# Designing a minibinder against a GntR family regulator

An asparagine on one of the target's helices sits where all three helices of our starting minibinder converge. The target is a GntR family transcriptional regulator from Eubacteriales, possibly a single domain of it, and the binder is 68 residues long.

Target sequence: MLNIRLEGKQPIYEQLFSGISRLISVGELQPEEKLPAVREVAKQFGINPNTVQKAYALLEQAGLIHSVPAKGSYISAAGNAADALKNEALRRTEQELRSACRAGVALEQVNKLAQDIWSEGKGGNL

Starting binder: SEDEIADYYYGQIMAVLREMNRLGRRYGRDPEPFIEALLDAYDEPEDPRDIYRAALRILERLRREFMQ

In silico complex, binder last:
Amino acid sequence: MLNIRLEGKQPIYEQLFSGISRLISVGELQPEEKLPAVREVAKQFGINPNTVQKAYALLEQAGLIHSVPAKGSYISAAGNAADALKNEALRRTEQELRSACRAGVALEQVNKLAQDIWSEGKGGNL
Amino acid sequence: SEDEIADYYYGQIMAVLREMNRLGRRYGRDPEPFIEALLDAYDEPEDPRDIYRAALRILERLRREFMQ
Repeated sequence: MLNIRLEGKQPIYEQLFSGISRLISVGELQPEEKLPAVREVAKQFGINPNTVQKAYALLEQAGLIHSVPAKGSYISAAGNAADALKNEALRRTEQELRSACRAGVALEQVNKLAQDIWSEGKGGNL
Repeated sequence: SEDEIADYYYGQIMAVLREMNRLGRRYGRDPEPFIEALLDAYDEPEDPRDIYRAALRILERLRREFMQ
């Protein structure tokens, strides 16, 4: 079963997506491992199977899993999963940048923030 | 059983998602607006059969747009 806690305020499908992505990134879900069936996950968490299916669809769209008809859903191969995690991080960053742009944040503020973040990461332990 | 029928339609919906991506690659077009529409179909408390029918309608719209 999935070692995920659904305790946040975000929509349940987002929590499942983030939770499964985390399990992949830390190696608790291995490349090419089979995910539980949608109905099994829905039973585990007491949630609508459609919500679980939405999370699985998002994971496949992101390239973190792939579905095989009649057999189920599987974690993507190691290289593909790593690339998918990076691409997902970039997509989330783009979404936040677009939100900041709409809110009137100046490009200079974004650039300074990014430089500070990357400088801190390169300069030592966090 | 009802659970087996639901699993079948969930599989068919995932096949539609894959087809949307394949057509985007084939025609050099971005399927994302259609994928978002498909994902929105899950937000209603509907039978998986109804989600599948919505997915097919969205795919048909995609085909008309990409293949013109």

That asparagine is the target's Asn50, and the site runs from Arg39 on one side of it to Glu60 and Gln61 on the other. Each step below makes one substitution in the incumbent, the best design so far. All structures and changes in binding are computed predictions, and none is a measurement.

Step 1. The binder's Asp7, in helix 1, forms a salt bridge with the target's Arg39. What happens when D7N removes its charge? Prediction: The substitution is expected to be neutral, and the starting design remains the incumbent. Asn7 only grazes Arg39, but the binder's Asp3 picks up a salt bridge to it, which may compensate.

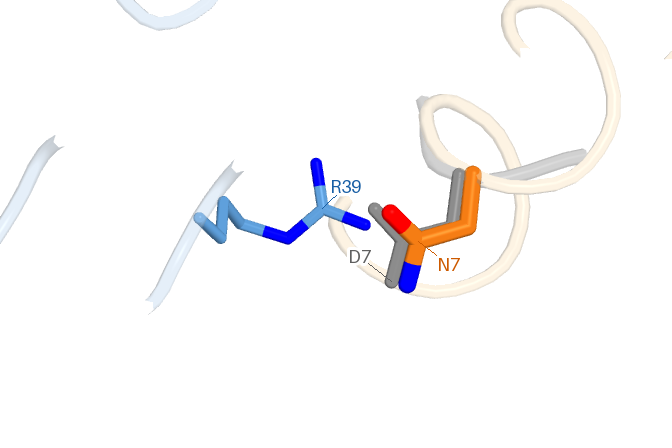
D7N beside the target's Arg39, with the old side chain in gray, the new one in orange and target residues in blue. The close-ups each come from a single predicted structure, whose polar contacts are dashed; the description keeps to bonds found in a majority of the models.

Step 2. Met14, in binder helix 1, lies against the target's Gln53, Ala57 and Glu60. How does M14R fare next to that glutamate? Prediction: It is predicted to bind worse. No reliable pose emerges, but a charged group may be a poor cover for the small, nonpolar Ala57.

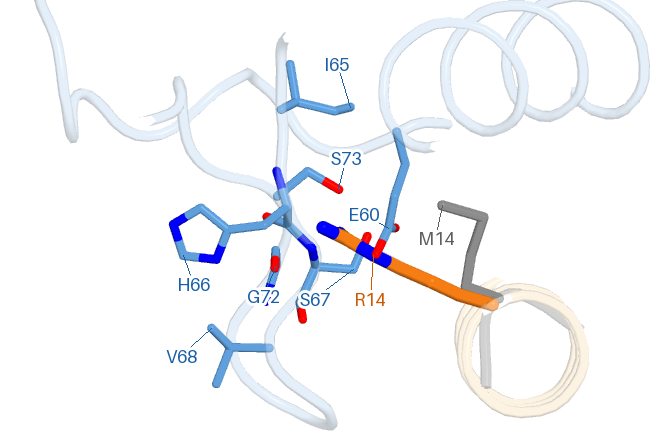
M14R laid onto the incumbent's pose, with target residues including Glu60, Ser67 and Ser73.

Step 3. Arg53, in binder helix 3, has no lasting contact with the target. Does reversing its charge with R53E matter? Prediction: Modelled binding is about the same, so the incumbent stays. Glu53 makes no steady contact either, which probably explains the indifference.

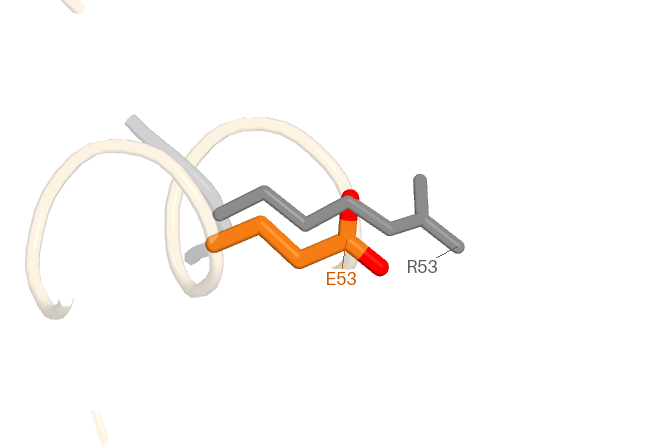
R53E, with no target residue close enough to draw.

Step 4. Also in helix 3, the binder's Ile51 rests against the target's Asn50. What does I51H do there? Prediction: It is predicted to impair binding. The variant's placement is uncertain; a flat, polar ring may not fill the space that a branched hydrocarbon does.

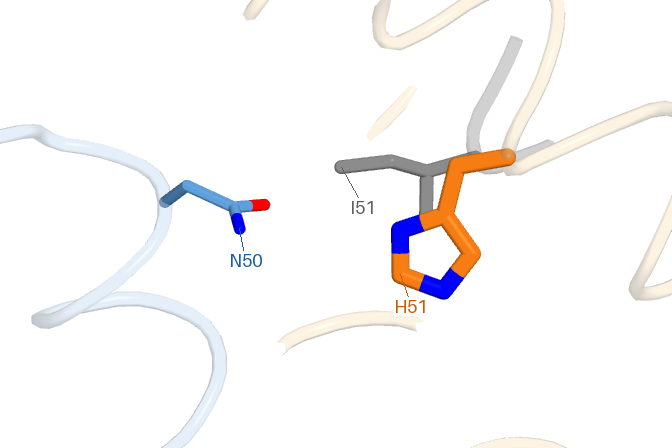
I51H next to the target's Asn50.

Step 5. Leu39, in binder helix 2, nestles against the target's Lys54 and Leu58, with a backbone hydrogen bond to the lysine. How does an acid, L39E, compare? Prediction: It is inferior by the score, with no dependable model of the complex. Any attraction to Lys54 probably fails to repay the loss of nonpolar contact with Leu58.

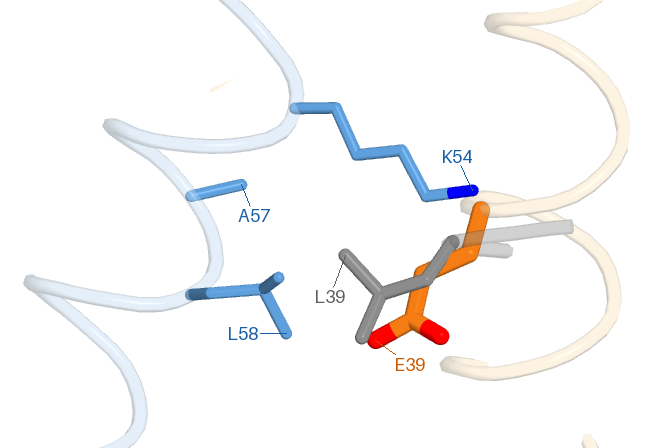
L39E among the target's Lys54, Ala57 and Leu58.

Step 6. Back at the binder's Ile51, what if I51Y changes the side chain that meets the target's Asn50? Prediction: This variant is predicted to bind worse, and its pose is unresolved. With histidine, that suggests the position favors an aliphatic side chain over a ring.

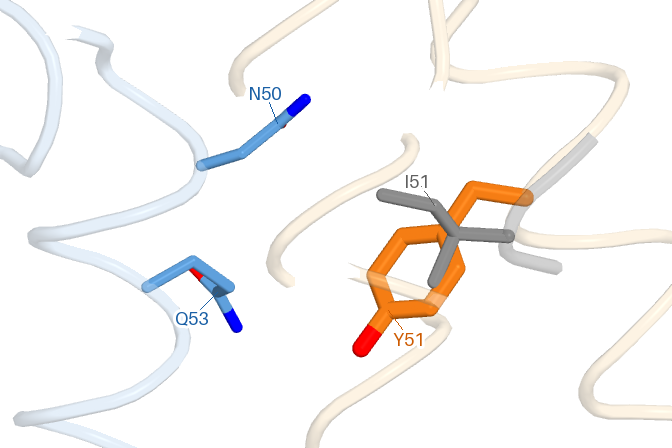
I51Y near the target's Asn50 and Gln53.

Step 7. What does L39R do where the binder's Leu39 meets the target's Lys54 and Leu58? Prediction: It is predicted to be deleterious, and no clear binding mode appears. Repulsion from Lys54 may contribute, but since both charges lose here, the missing hydrophobic contact is the simpler explanation.

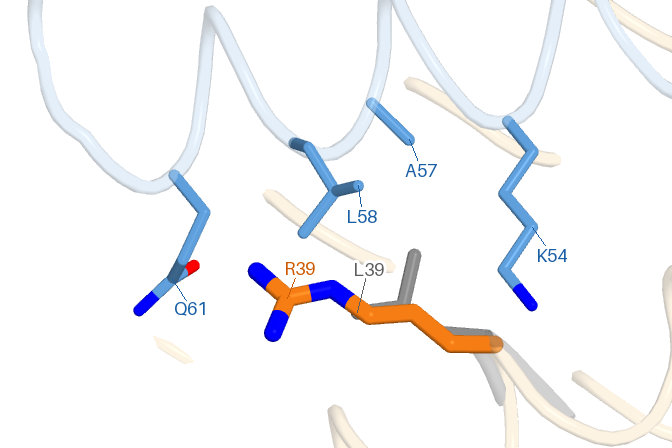
L39R laid onto the incumbent's pose, with the target's Lys54, Ala57, Leu58 and Gln61.

Step 8. Arg18, in binder helix 1, lies along the target's Glu60 and forms a salt bridge with it. What follows from R18Y? Prediction: The substitution is predicted to impair binding. The new contacts are uncertain, but tyrosine cannot supply the positive charge that Glu60 appears to favor.

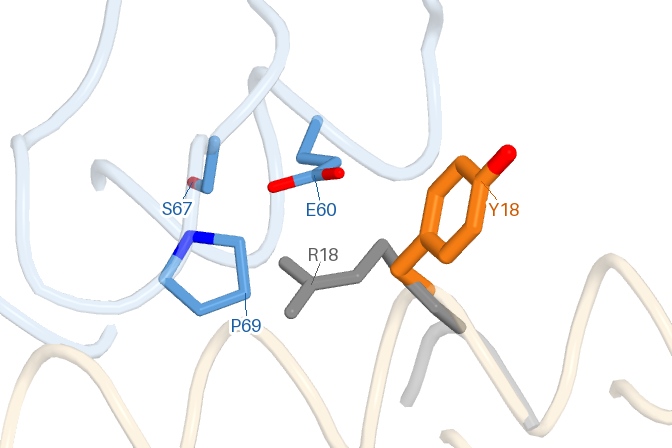
R18Y with the target's Glu60, Ser67 and Pro69.

Step 9. Tyr42, in binder helix 2, lies across the target's Asn50, Gln53 and Lys54. How does Y42S, a hydroxyl without the ring, perform? Prediction: It is predicted to bind worse and yields no trustworthy pose. Serine is probably too short to cover that surface.

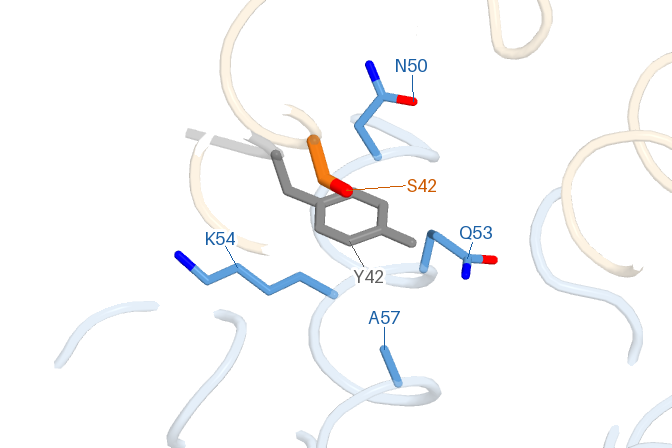
Y42S facing the target's Asn50, Gln53, Lys54 and Ala57.

Step 10. What if M14Y puts a ring where the binder's Met14 touches the target's Gln53, Ala57 and Glu60? Prediction: The variant is inferior by the score and cannot be placed reliably. Slim, flexible methionine may follow this surface in a way that bulkier, polar-tipped residues cannot.

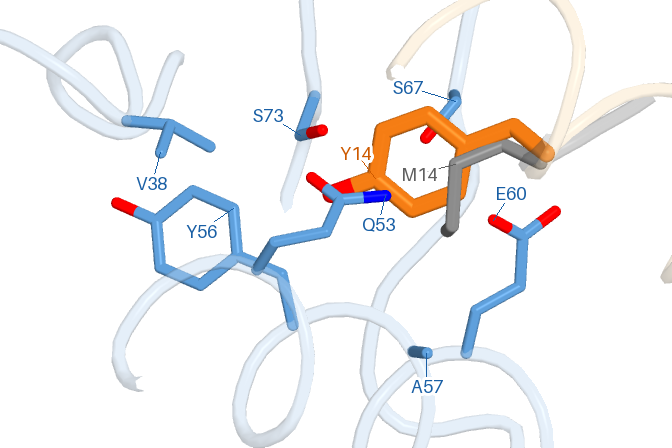
M14Y among target residues including Gln53, Tyr56, Ala57 and Glu60.

Step 11. Asn21, in binder helix 1, hydrogen bonds to the target's Gln61. How does a longer donor, N21R, compare? Prediction: Binding is predicted to be worse. There is no firm pose to inspect, though the short amide may simply suit the distance to Gln61.

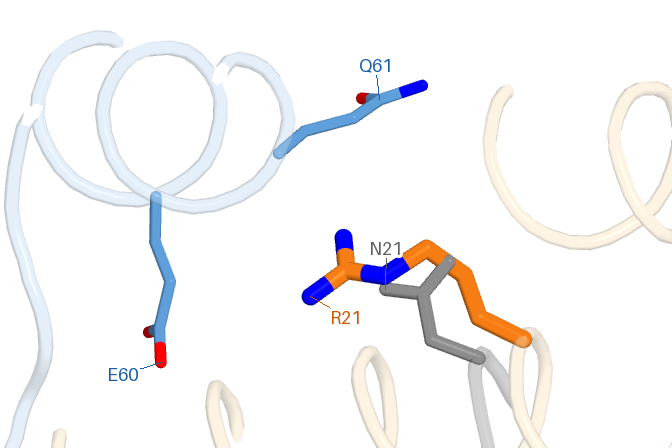
N21R beside the target's Glu60 and Gln61.

Step 12. The binder still has Asp7 paired with the target's Arg39. What happens when D7E lengthens the acid by one carbon? Prediction: It is predicted to improve binding, and this variant becomes the incumbent. Glu7 only brushes the target's Val38 and Arg39 in this model, so the contacts do not explain the gain. Glutamate's greater preference for helices may play a part.

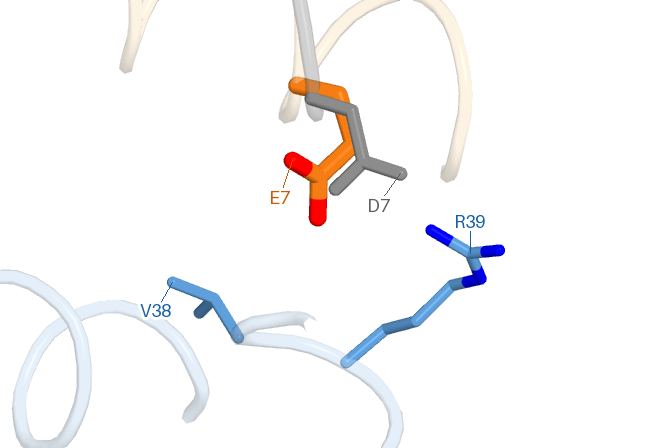
D7E with the target's Val38 and Arg39.

Step 13. Glu46, in the loop between binder helices 2 and 3, hydrogen bonds to the target's Asn48 and makes a backbone hydrogen bond with Asn50. What is the effect of E46H? Prediction: It is predicted to be deleterious, leaving the pose in doubt. Histidine may be unable to reproduce the acid's hydrogen bonding, or may reshape the loop.

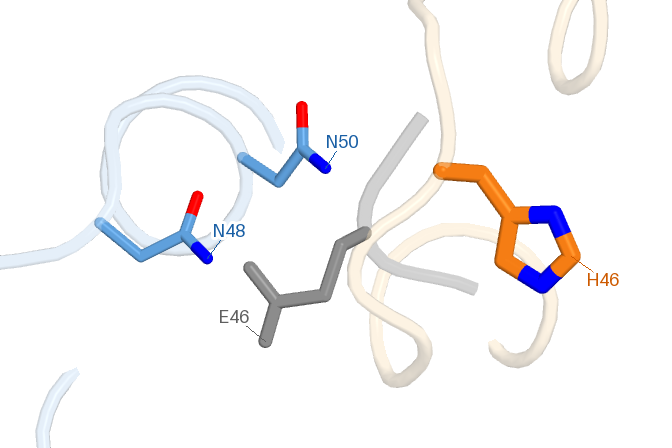
E46H near the target's Asn48 and Asn50.

Step 14. In the same binder loop, Pro45 has only marginal contact with the target's Asn50. What does P45Y bring? Prediction: The variant is predicted to bind better, so the incumbent now carries D7E+P45Y. Tyr45 makes a backbone hydrogen bond with Asn50, while the binder's Ile51 loses its packing there and its Leu39 loses the backbone bond to the target's Lys54. Proline restricts the backbone and lacks an amide hydrogen, so its removal may matter more than the new ring.

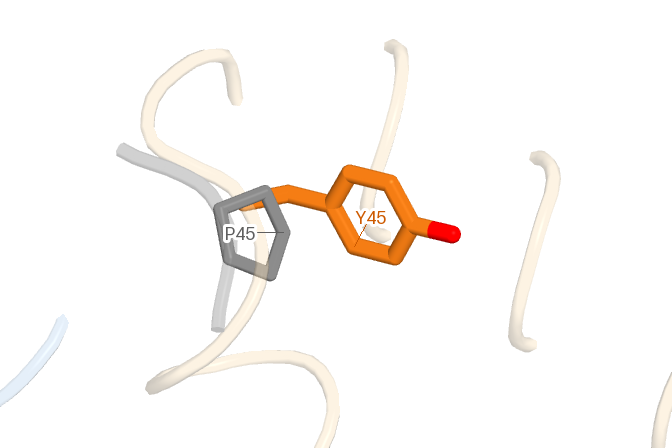
P45Y, with no target residue near enough to be shown.

Step 15. The binder's Tyr42 still covers the target's Asn50, Gln53 and Lys54. What about Y42F, the ring without the hydroxyl? Prediction: It is predicted to bind far better and is carried into the incumbent. Phe42 touches the same residues, so new partners do not account for the gain. One plausible reason is that burying the hydroxyl costs it contact with water and earns no hydrogen bond in return.

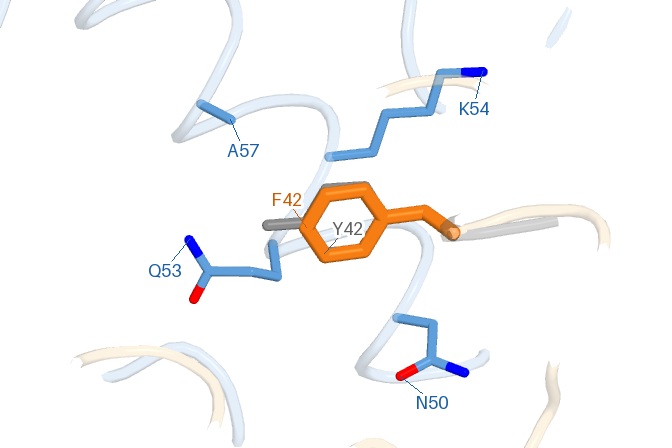
Y42F facing the target's Asn50, Gln53, Lys54 and Ala57.

Step 16. The binder's Arg18 now hydrogen bonds to the target's Ser67 as well as pairing with Glu60. How does R18P fare? Prediction: It is far inferior by the score. Pro18 scarcely reaches Glu60, and both interactions vanish. The binder's Tyr10 trades packing on the target's Asn50 for a backbone hydrogen bond with Gln53, while the binder's Met14 gains contact with the target's Tyr56 and Ser67. Proline probably adds helix distortion to the loss of charge.

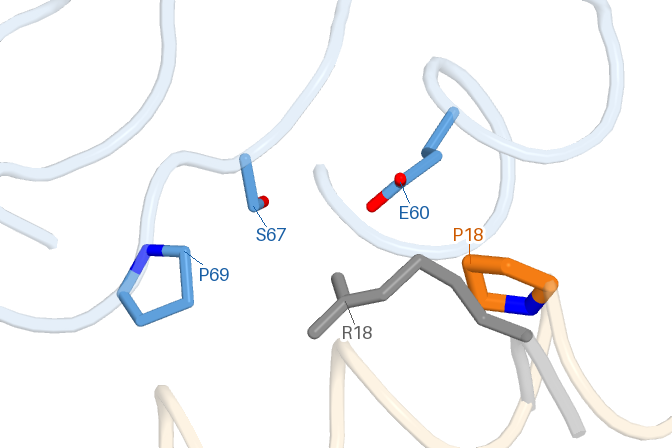
R18P with the target's Glu60, Ser67 and Pro69.

Step 17. Leu17, in binder helix 1, sits against the target's Ala57. What does L17P do? Prediction: It is predicted to impair binding severely, and no credible pose is found. Proline likely both removes a hydrophobic contact and disrupts the helix that positions its neighbors.

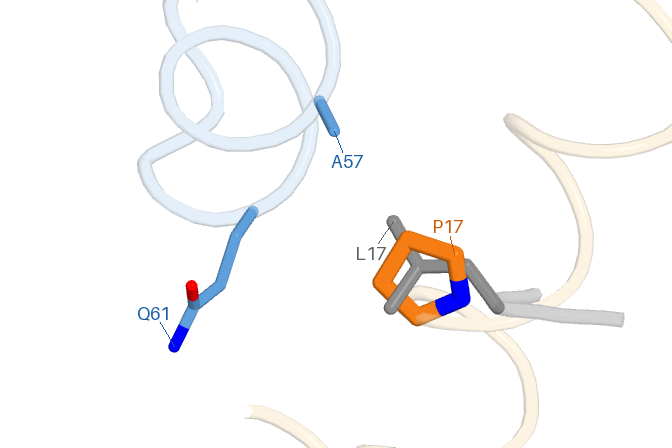
L17P beside the target's Ala57 and Gln61.

Step 18. Pro48, early in binder helix 3, just skims the target's Asn50. How does P48Y compare? Prediction: It is predicted to bind worse. Tyr48 makes equally little contact, and Asn50 loses both its packing with the binder's Tyr10 and its backbone bond with Tyr45. This proline may help start the helix and hold the preceding loop in place.

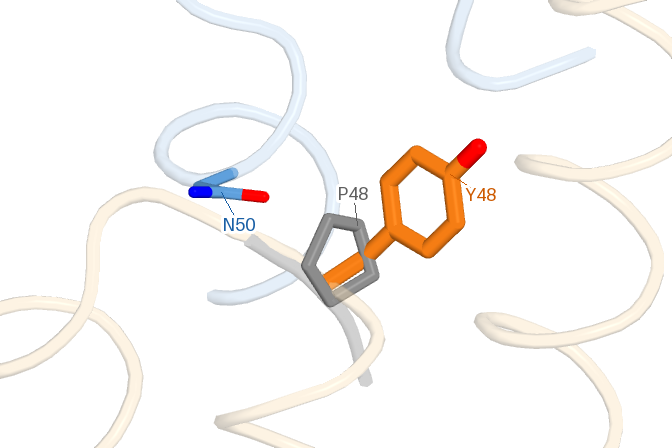
P48Y near the target's Asn50.

Step 19. The binder's Met14 still touches the target's Gln53, Ala57 and Glu60. What does M14R do in the current incumbent? Prediction: It is predicted to be strongly deleterious. Arg14 keeps those contacts and adds a salt bridge to Glu60 and hydrogen bonds to the target's Ser67 and Ser73. The binder's Leu17 gains contact with the target's Gln61, while its Tyr10 loses packing on the target's Asn50. The added polar contacts may not repay the cost of burying a bulky charge close to the binder's own Arg18.

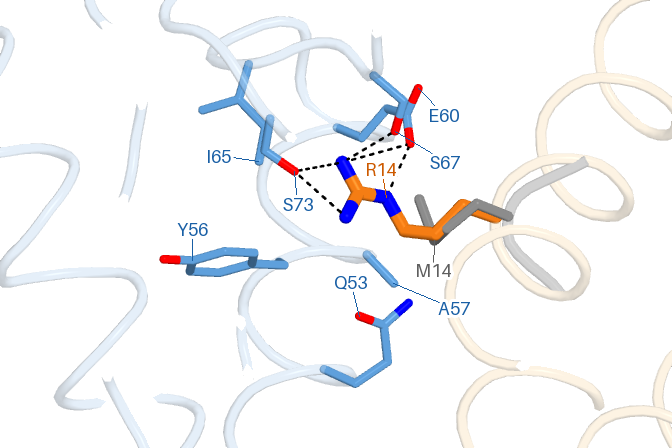
M14R among target residues including Gln53, Ala57, Glu60, Ser67 and Ser73.

The best design overall is D7E+Y42F+P45Y, which is predicted to bind far better than the start. In its confidently modelled interface, the binder's Glu7 does form a salt bridge with the target's Arg39, and Ile51 again rests against the target's Asn50.

Final binder: SEDEIAEYYYGQIMAVLREMNRLGRRYGRDPEPFIEALLDAFDEYEDPRDIYRAALRILERLRREFMQ

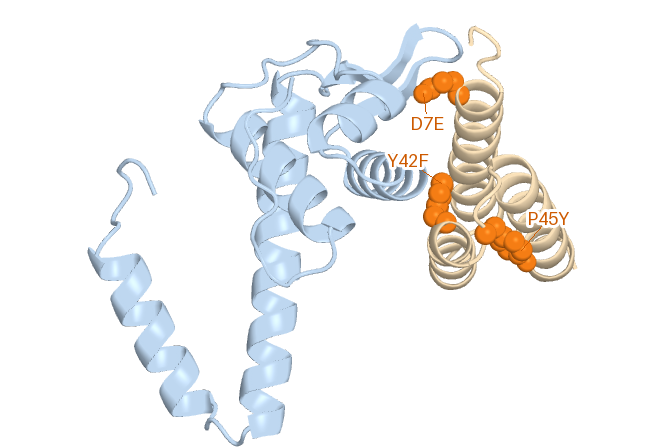
The whole final complex, with the target in pale blue, the binder in pale orange and side chains that differ from the start as orange spheres.

## What this target wants from a binder

The predictions favor nonpolar side chains along the target's helical face from Asn50 to Leu58. On the binder, that means phenylalanine at 42, methionine at 14, leucine at 39 and isoleucine at 51. Leucine suits position 17, though it is compared only with proline.

Around this core, they favor glutamate at binder position 7 near the target's Arg39, arginine at 18 for Glu60, and asparagine at 21 for Gln61. The binder's loop does best with Tyr45 and Glu46, both making backbone hydrogen bonds with the target's Asn50. Its Tyr10, Ile35 and Asp43 also line the interface, but no step varies them.

The predictions argue against charges at binder positions 14 and 39, rings at 14 and 51, a small side chain at 42, and proline within helix 1. Other prolines need individual attention, since swapping one for tyrosine is favored at 45 and disfavored at 48.